# Nanobody mutations at the surface of an Amphibacillus glutaredoxin domain

A glutamate on a β-strand of the target, a glutaredoxin domain-containing protein from Amphibacillus, meets the starting nanobody in three ways: through salt bridges, side-chain packing and backbone hydrogen bonding. All structures and binding outcomes here are predictions, with no experimental measurements behind them.

Target sequence: MSDEVITVYTSDDCIESQQMIRYLDELGIVYIEKSVSEDRRNLKQLQAKNIYSTPALIYGDKIVLGFLKDKIDRLIKKA

Starting nanobody: QVQLQESGGGLVQAGGSLTLSCAVSGLTFSSYNFGWFRQAPGKEREFVAAIRRLLGTTYYTDSVKGRFTISRDNAKNTVFLQMNSLKPEDTAVYYCAAAREFVSGLYYLEELYDYWGQGTQVTVSS

Predicted complex (target, then binder):
């Protein structure tokens, strides 16, 4: 069985990225952080999905753009 | 070429303190997460502490919480482990490690670290 892992694309100088990371850490959620500021490959991965902003939380086919607590909560409770 | 070089190990009496340093070259220091691991004689290498690139969040194994402090100095390309209230069971070779990606909840896993130092011996006598 394939197990999907939450992936969060972040930018280093992005307040919303920091807020999302703090929130996920507070909840104890396992995720991979991929900085677009640190690695151009991460930026290309996002752009291939037609995503041009951070933070971007991806879990399987589900996407949350920006720090949206309600959407994150629903995604985590159903995952 | 990436190099991680630990220093600051030695012999110390129980209750004493040591500061370990890890000089890092060959990578963009501010872009990496770092960890300290240790291996006692006859044991598997175990996680000690980690410091995250984003936010500078620190993590510790339970047996060192309150006694050890990991820190980083981006200007000096150096990672530190301040070890206080040392016990004989802290005796080990201490390794510095660097990871490009951070995986929350899994920062204690050796396989997630890309580069390793050669280690520095810490010996705590009773």

Numbering is sequential along each chain, not by an antibody scheme, and every mutation is in the binder. The glutamate is target Glu33. The binder's CDR2 loop contacts it and a neighbouring helix, CDR3 runs along its strand, and CDR1 reaches target Glu38.

## Ser31Ile + Leu54His

Binder Ser31 in CDR1 rests against target Glu38, and Leu54 in CDR2 against target Ile21 and Glu33. The candidate is predicted to engage the target less strongly than the starting design, which remains the parent. It has no reliably modelled position on the target, and the two mutations' effects cannot be separated here.

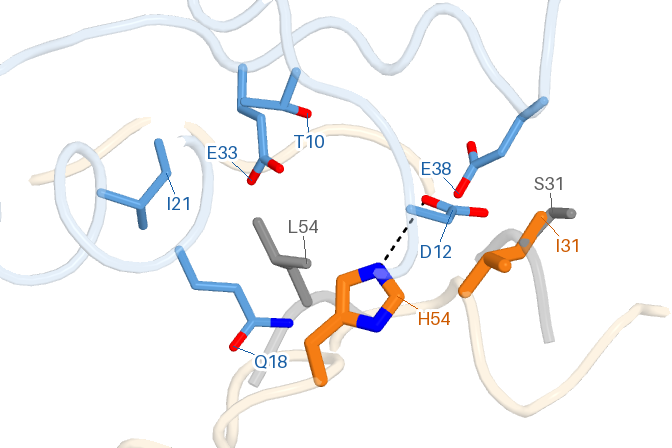
Leu54His and Ser31Ile near target Ile21, Glu33 and Glu38, with old side chains in gray, new ones in orange and target residues in blue. Only one of the repeated predictions is pictured each time, with dashes for its possible hydrogen bonds; the text follows the consensus of the predictions, so the two can differ.

## Leu54His + Gly56Asp + Gly105Val

Leu54 contacts target Ile21 and Glu33, while Gly56 in CDR2 and Gly105 in CDR3 have no lasting partners. Compared with the parent, these mutations produce much tighter predicted binding, and all are carried forward. Val105 now lies against target Val30, His54 only grazes target Gln18 and Glu33, Asp56 makes no stable contact, and binder Leu55 leaves target Arg22. The hydrophobic valine pair is the likeliest source of the gain, although no candidate isolates it.

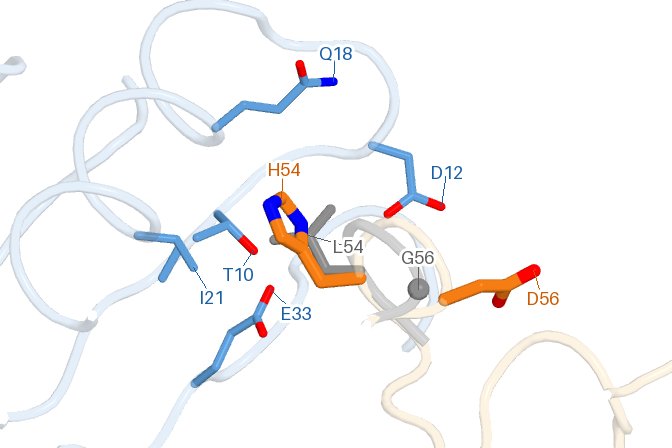
Leu54His and Gly56Asp with target Gln18, Ile21 and Glu33.

## Arg52Ser + Val105Leu

Arg52 in CDR2 forms salt bridges with target Asp25 and Glu33 and a hydrogen bond to target Tyr31; Val105 touches target Val30. Modelled binding deteriorates sharply, and no dependable complex emerges. Serine is too short to span the two carboxylates and carries no charge, which plausibly explains the loss, though Val105Leu may contribute.

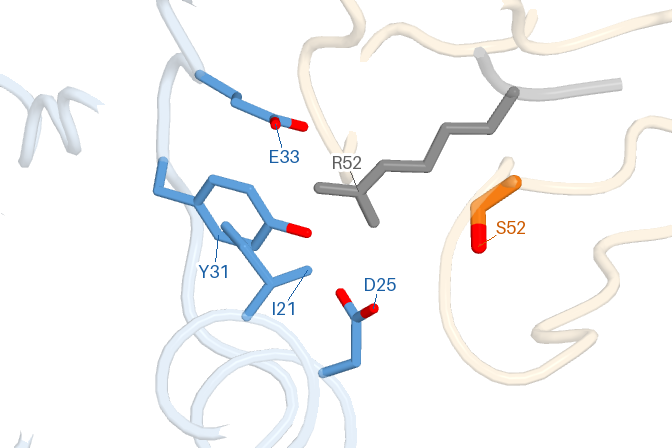
Arg52Ser with target Asp25, Tyr31 and Glu33.

## His54Arg + Ser104Met

His54 brushes target Gln18 and Glu33. Ser104 in CDR3 hydrogen-bonds to the backbone of target Ile29 and Tyr31, and also meets that tyrosine through packing and main-chain pairing. The predicted consequence is a large loss of binding, with no clear bound arrangement. Methionine lacks the hydroxyl and may crowd the strand, but His54Arg could share responsibility.

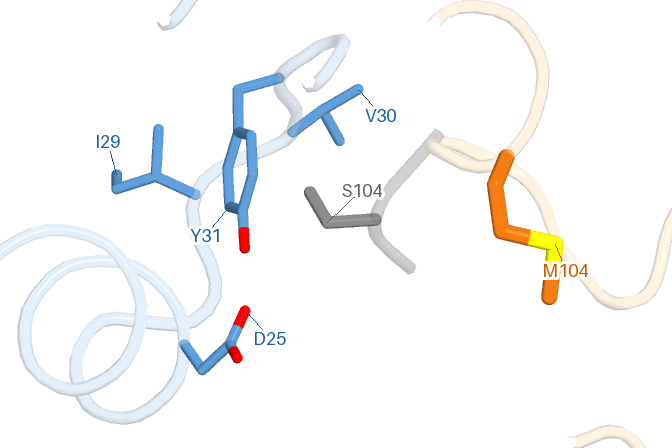
Ser104Met, laid onto the parent's pose, with target Ile29, Val30 and Tyr31.

## His54Leu

This mutation restores the starting residue where histidine makes only glancing contact with target Gln18 and Glu33. Introduced into the parent, it is predicted to tighten binding and is retained. Leu54 again sits against target Ile21 and Glu33, and its aliphatic side chain probably suits the isoleucine better than a polar ring does. The earlier gain thus appears to come from Gly56Asp, Gly105Val or both, which the new parent keeps.

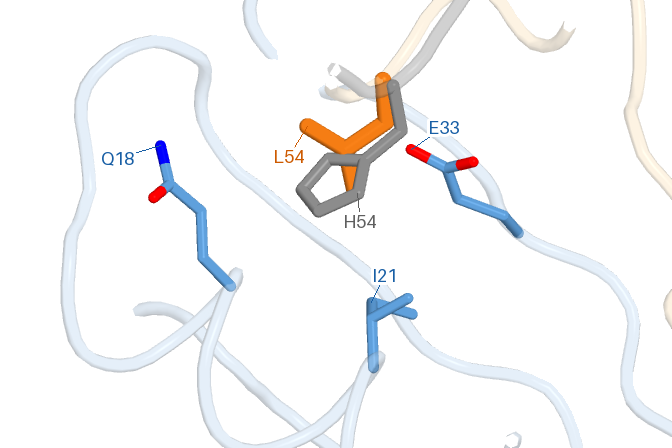
His54Leu with target Gln18, Ile21 and Glu33.

## Arg52Tyr + Leu106Ile

Arg52 links target Asp25, Glu33 and Tyr31, and Leu106 in CDR3 leans on target Val30. With the parent as the baseline, the pair greatly lowers predicted affinity and leaves the binder's placement uncertain. Tyrosine cannot replace the salt bridges, which is the likelier cause, though isoleucine's different branching may also matter.

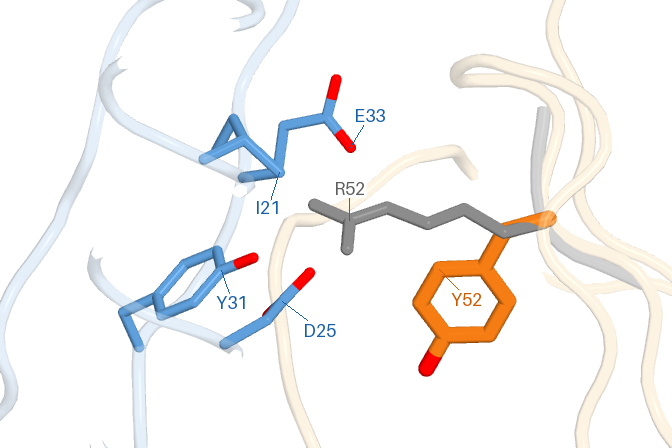
Arg52Tyr, superimposed on the parent's pose, with target Asp25, Tyr31 and Glu33.

## Ser104Pro

Ser104 holds the backbone of target Ile29 and Tyr31 through hydrogen bonds. The proline variant is expected to engage the target far less strongly than the parent, and its docking is unresolved. Proline has neither a hydroxyl nor a backbone NH, so it probably disrupts pairing with the target strand.

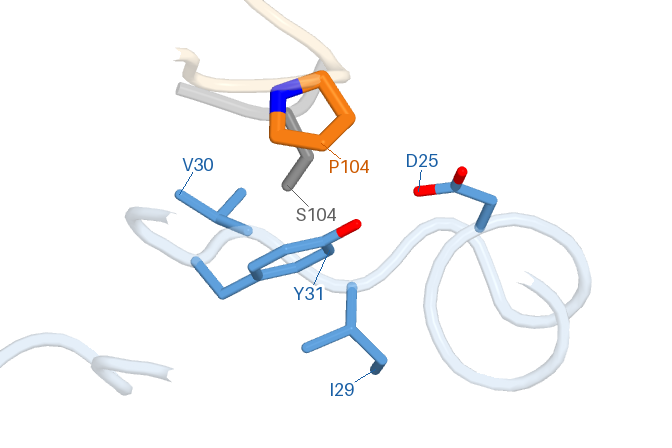
Ser104Pro with target Ile29, Val30 and Tyr31.

## Leu55Gly

Leu55 in CDR2 rests on Gln18 of the target helix. Compared with the parent, glycine produces much looser computed binding, with no well-defined complex. Removing the side chain presumably costs packing, and the added flexibility may unsettle the loop that carries binder Arg52.

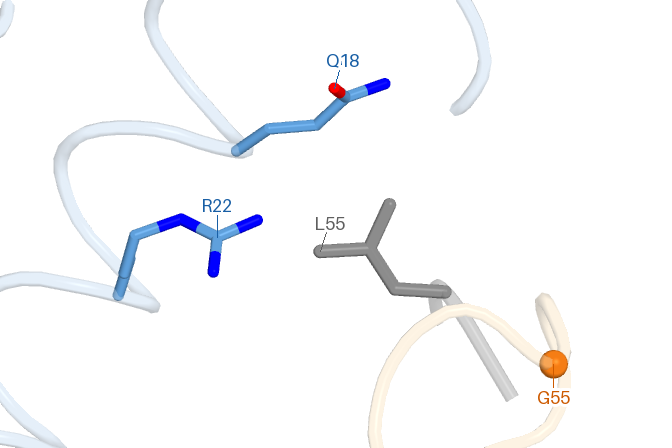
Leu55Gly with target Gln18 and Arg22.

## Glu101Phe

Glu101 in CDR3 lies against target Ile32 and forms a salt bridge with target Lys34. Predicted binding deteriorates relative to the parent. Phe101 touches both residues but cannot pair with the lysine's charge, suggesting that aromatic packing does not repay the lost salt bridge.

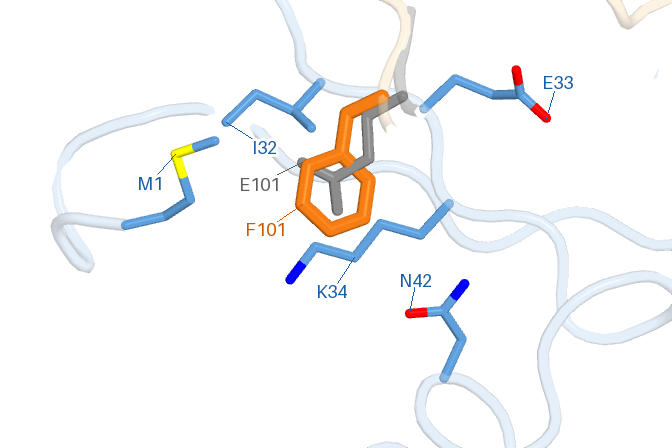
Glu101Phe with target Ile32, Glu33 and Lys34.

## Val103Tyr

Val103 in CDR3 skims target Val30, Tyr31 and Ile32. The modelled consequence of tyrosine is a loss of binding. Tyr103 makes firmer contact with target Ile32, so the contacts alone do not explain the result.

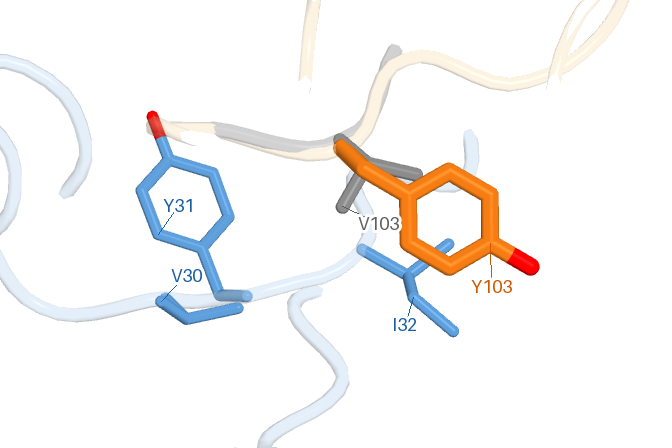
Val103Tyr with target Val30, Tyr31 and Ile32.

## Ser31Ile + Arg53Ser + Leu55Met

Ser31 touches target Glu38, as does Arg53 in CDR2, which also forms salt bridges with target Asp12 and Glu33. Leu55 meets target Gln18. Built into the parent, these mutations markedly loosen predicted binding. Ile31 and Met55 keep their predecessors' partners and binder Glu101 gains packing against target Lys34, but Ser53 has no persistent contact. Loss of the arginine is therefore the most likely cause.

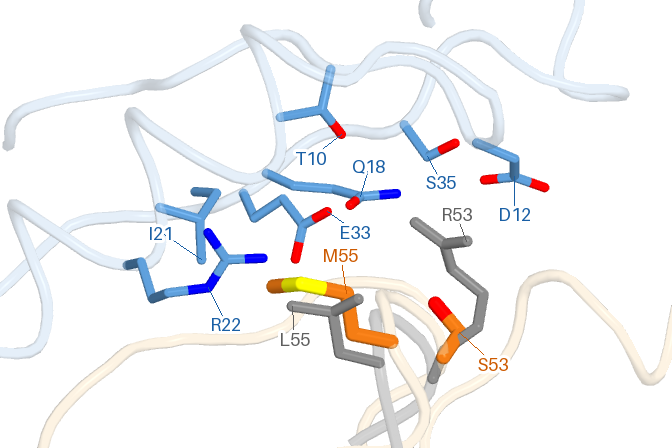
Arg53Ser and Leu55Met with target Asp12, Gln18 and Glu33.

## Arg52Lys

Arg52, the partner of target Asp25, Glu33 and Tyr31, is exchanged for another cation. Against the parent, this lowers predicted affinity steeply, and no trustworthy binding mode is found. Charge alone appears insufficient: arginine's longer reach and broad guanidinium group can serve several partners at once, which is harder for lysine's single amine.

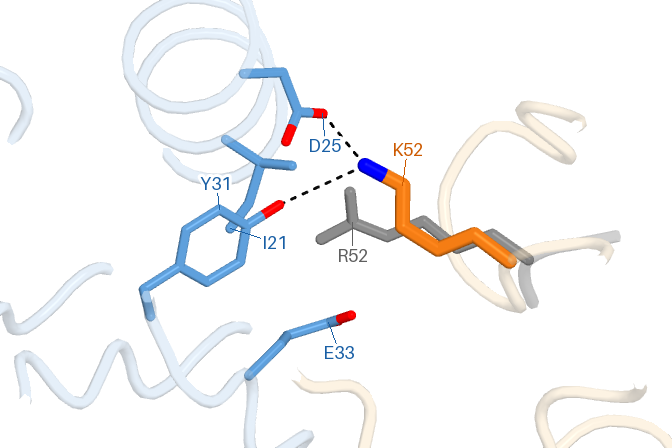
Arg52Lys with target Asp25, Tyr31 and Glu33.

## Glu101Asp + Val105Gly

Glu101 touches target Ile32 and pairs with target Lys34, while Val105 covers target Gly28 and Val30. This candidate is predicted to engage the target much less strongly than the parent, and its contacts cannot be assigned. Aspartate may reach the lysine poorly, and glycine gives up the valine's packing; either could account for the loss.

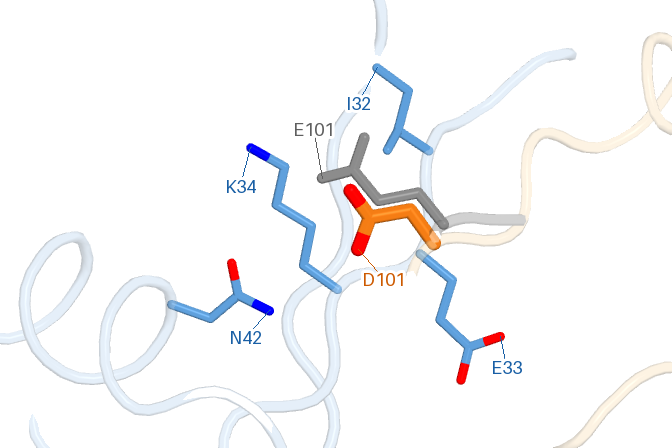
Glu101Asp with target Ile32, Glu33 and Lys34.

## Ser31Arg + Arg52Tyr + Leu106Val

Ser31 contacts target Glu38, Arg52 ties together target Asp25, Glu33 and Tyr31, and Leu106 meets target Val30. The combination produces far looser modelled binding than the parent, without a settled orientation. Removal of the Arg52 salt bridges is again a plausible cause, though the three effects are not separable.

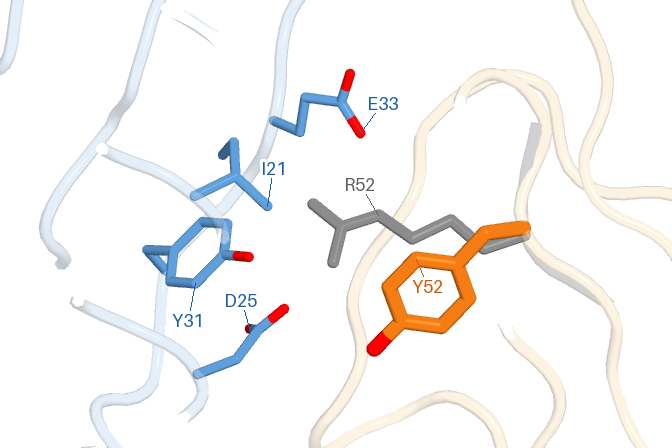
Arg52Tyr, placed on the parent's pose, with target Ile21, Asp25, Tyr31 and Glu33.

## Ser31Ile + Glu110Pro

Ser31 lies against target Glu38, and Glu110 in CDR3 has no regular target partner. Predicted binding improves, and this candidate becomes the parent. Ile31 spans target Glu38 and Asp39, while Pro110 makes no lasting contact. Binder Ser30 gains a hydrogen bond to target Glu38, and binder Arg100 and Glu101 settle against target Arg41 and Lys34, respectively. Binder Arg53 gives up target Glu33 and Glu38.

Isoleucine may cover the target loop more fully, and proline may stiffen CDR3 or help by removing a negative charge from a binder facing an acidic site. Neither mutation is tested alone, and Ser31Ile also appears in two rejected candidates.

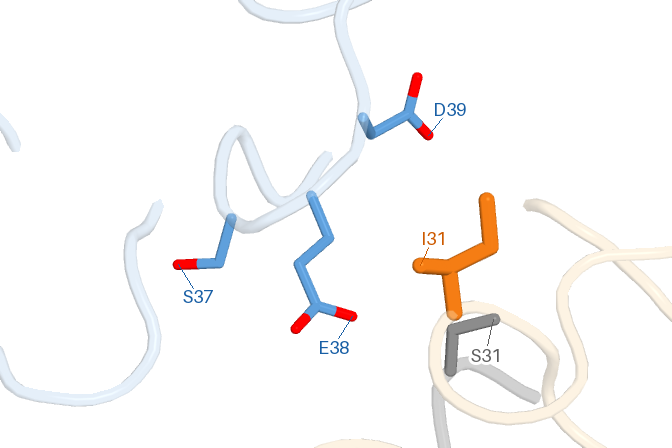
Ser31Ile with target Ser37, Glu38 and Asp39.

## Arg100Thr + Ser104Ala

Arg100 in CDR3 forms a salt bridge with target Asp39 while lying against the like-charged target Arg41. Ser104 bonds to the backbone of target Ile29 and Tyr31. The computed result is a loss of binding. Thr100 has no stable partner, and Ala104 keeps its main-chain bond and packing with target Tyr31 but lacks the hydroxyl's bonds.

Binder Arg53 regains target Glu33, while binder Ile31 and Glu101 lose packing against target Asp39 and Lys34, respectively. The missing polar interactions at either mutated position could explain the decline.

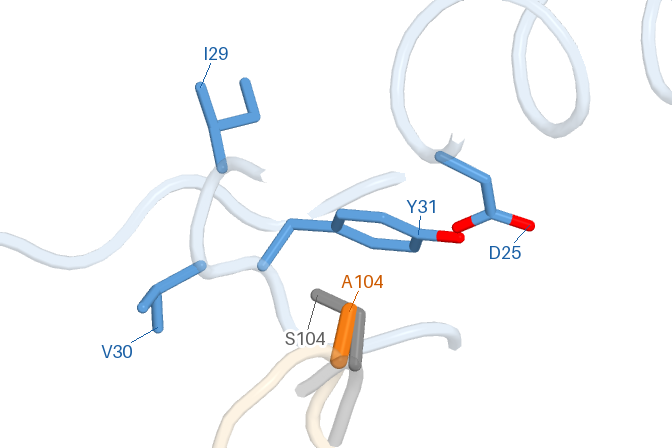
Ser104Ala with target Ile29, Val30 and Tyr31.

## Arg100Trp + Phe102Arg

Arg100 contacts target Asp39 and Arg41, and Phe102 in CDR3 shares a main-chain hydrogen bond with target Glu33. Placed in the parent, the mutations are predicted to loosen binding severely, leaving no reliable geometry. Tryptophan cannot form the salt bridge, which may contribute, but its effect is confounded with that of Phe102Arg.

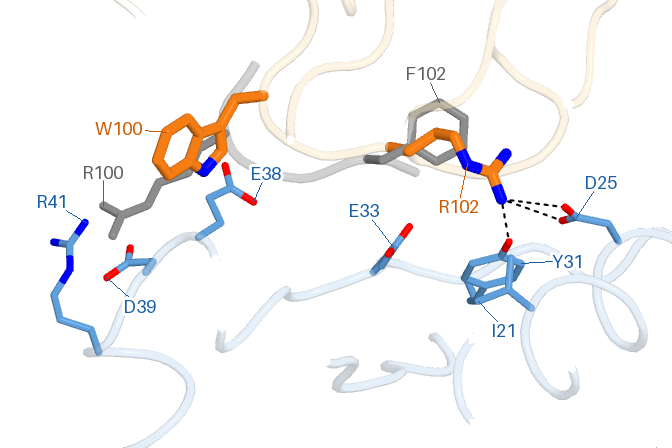
Phe102Arg and Arg100Trp with target Glu33, Asp39 and Arg41.

## Phe102Glu

Phe102 pairs with target Glu33 through its backbone. Relative to the parent, glutamate greatly lowers expected affinity, and the binder cannot be placed with confidence. The backbone bond does not explain this, since glutamate could also form it. Repulsion from target Glu33 is possible, but a role for the ring in shaping the loop would fit both the arginine and glutamate candidates.

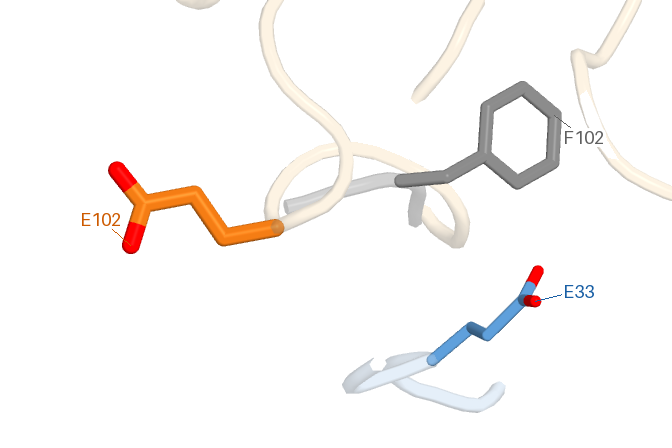
Phe102Glu with target Glu33.

## Arg52Ser + Val105Leu + Pro110Glu

Arg52 engages target Asp25, Glu33 and Tyr31, Val105 touches target Val30, and Pro110 has no consistent contact. The candidate is predicted to bind far less strongly than the parent. Leu105 still meets target Val30, but neither Ser52 nor Glu110 holds a partner. Binder Leu54 trades target Glu33 for Thr10 and Gln18, binder Arg53 regains target Glu33, and binder Ser30 and Leu106 lose their contacts. The absent Arg52 network probably dominates, as every candidate lacking it fares much worse.

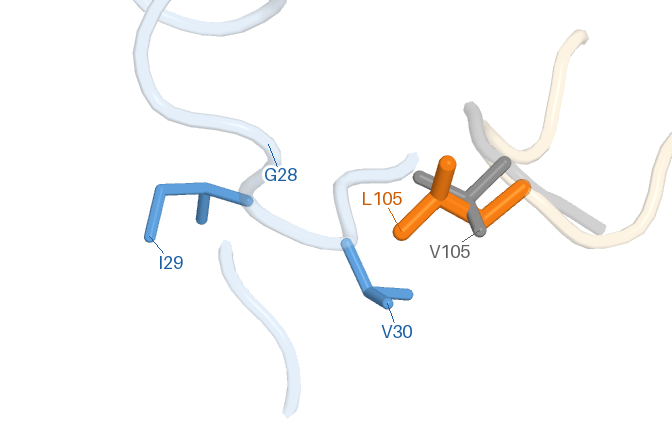
Val105Leu with target Gly28, Ile29 and Val30.

## Ser31Ile + Gly56Asp + Gly105Val + Glu110Pro

The best design carries these four mutations. It is predicted to bind far better than the starting nanobody, and its interface is modelled with moderate confidence.

Final sequence: QVQLQESGGGLVQAGGSLTLSCAVSGLTFSIYNFGWFRQAPGKEREFVAAIRRLLDTTYYTDSVKGRFTISRDNAKNTVFLQMNSLKPEDTAVYYCAAAREFVSVLYYLPELYDYWGQGTQVTVSS

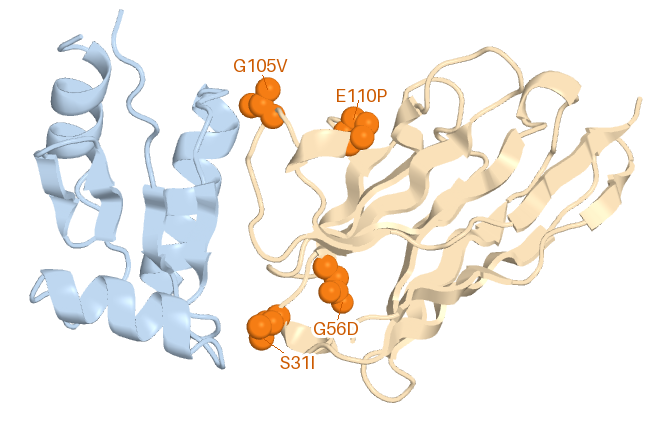
The final complex, with the target in pale blue, the binder in pale orange and the side chains of Ser31Ile, Gly56Asp, Gly105Val and Glu110Pro as orange spheres.

The predictions favor a binder that matches this site's charges. The clearest preference is for arginine at position 52, bridging target Asp25 and Glu33. Glu101 complements target Lys34, and combined mutations suggest keeping Arg53 for target Asp12 and Arg100 for target Asp39.

Along the target strand, they favor Phe102, a compact Val103 and the small hydroxyl-bearing Ser104. Aliphatic side chains suit the flanks: Leu54 and Leu55 against the target helix, and Val105 and Leu106 against target Val30. Ile31, Asp56, Val105, Leu106 and Pro110 are supported only by candidates with several mutations.

The predictions argue against replacing Arg52, even with lysine, and against histidine at binder position 54, glycine at 55, aromatic rings at 101 or 103, a charge at 102 and proline at 104.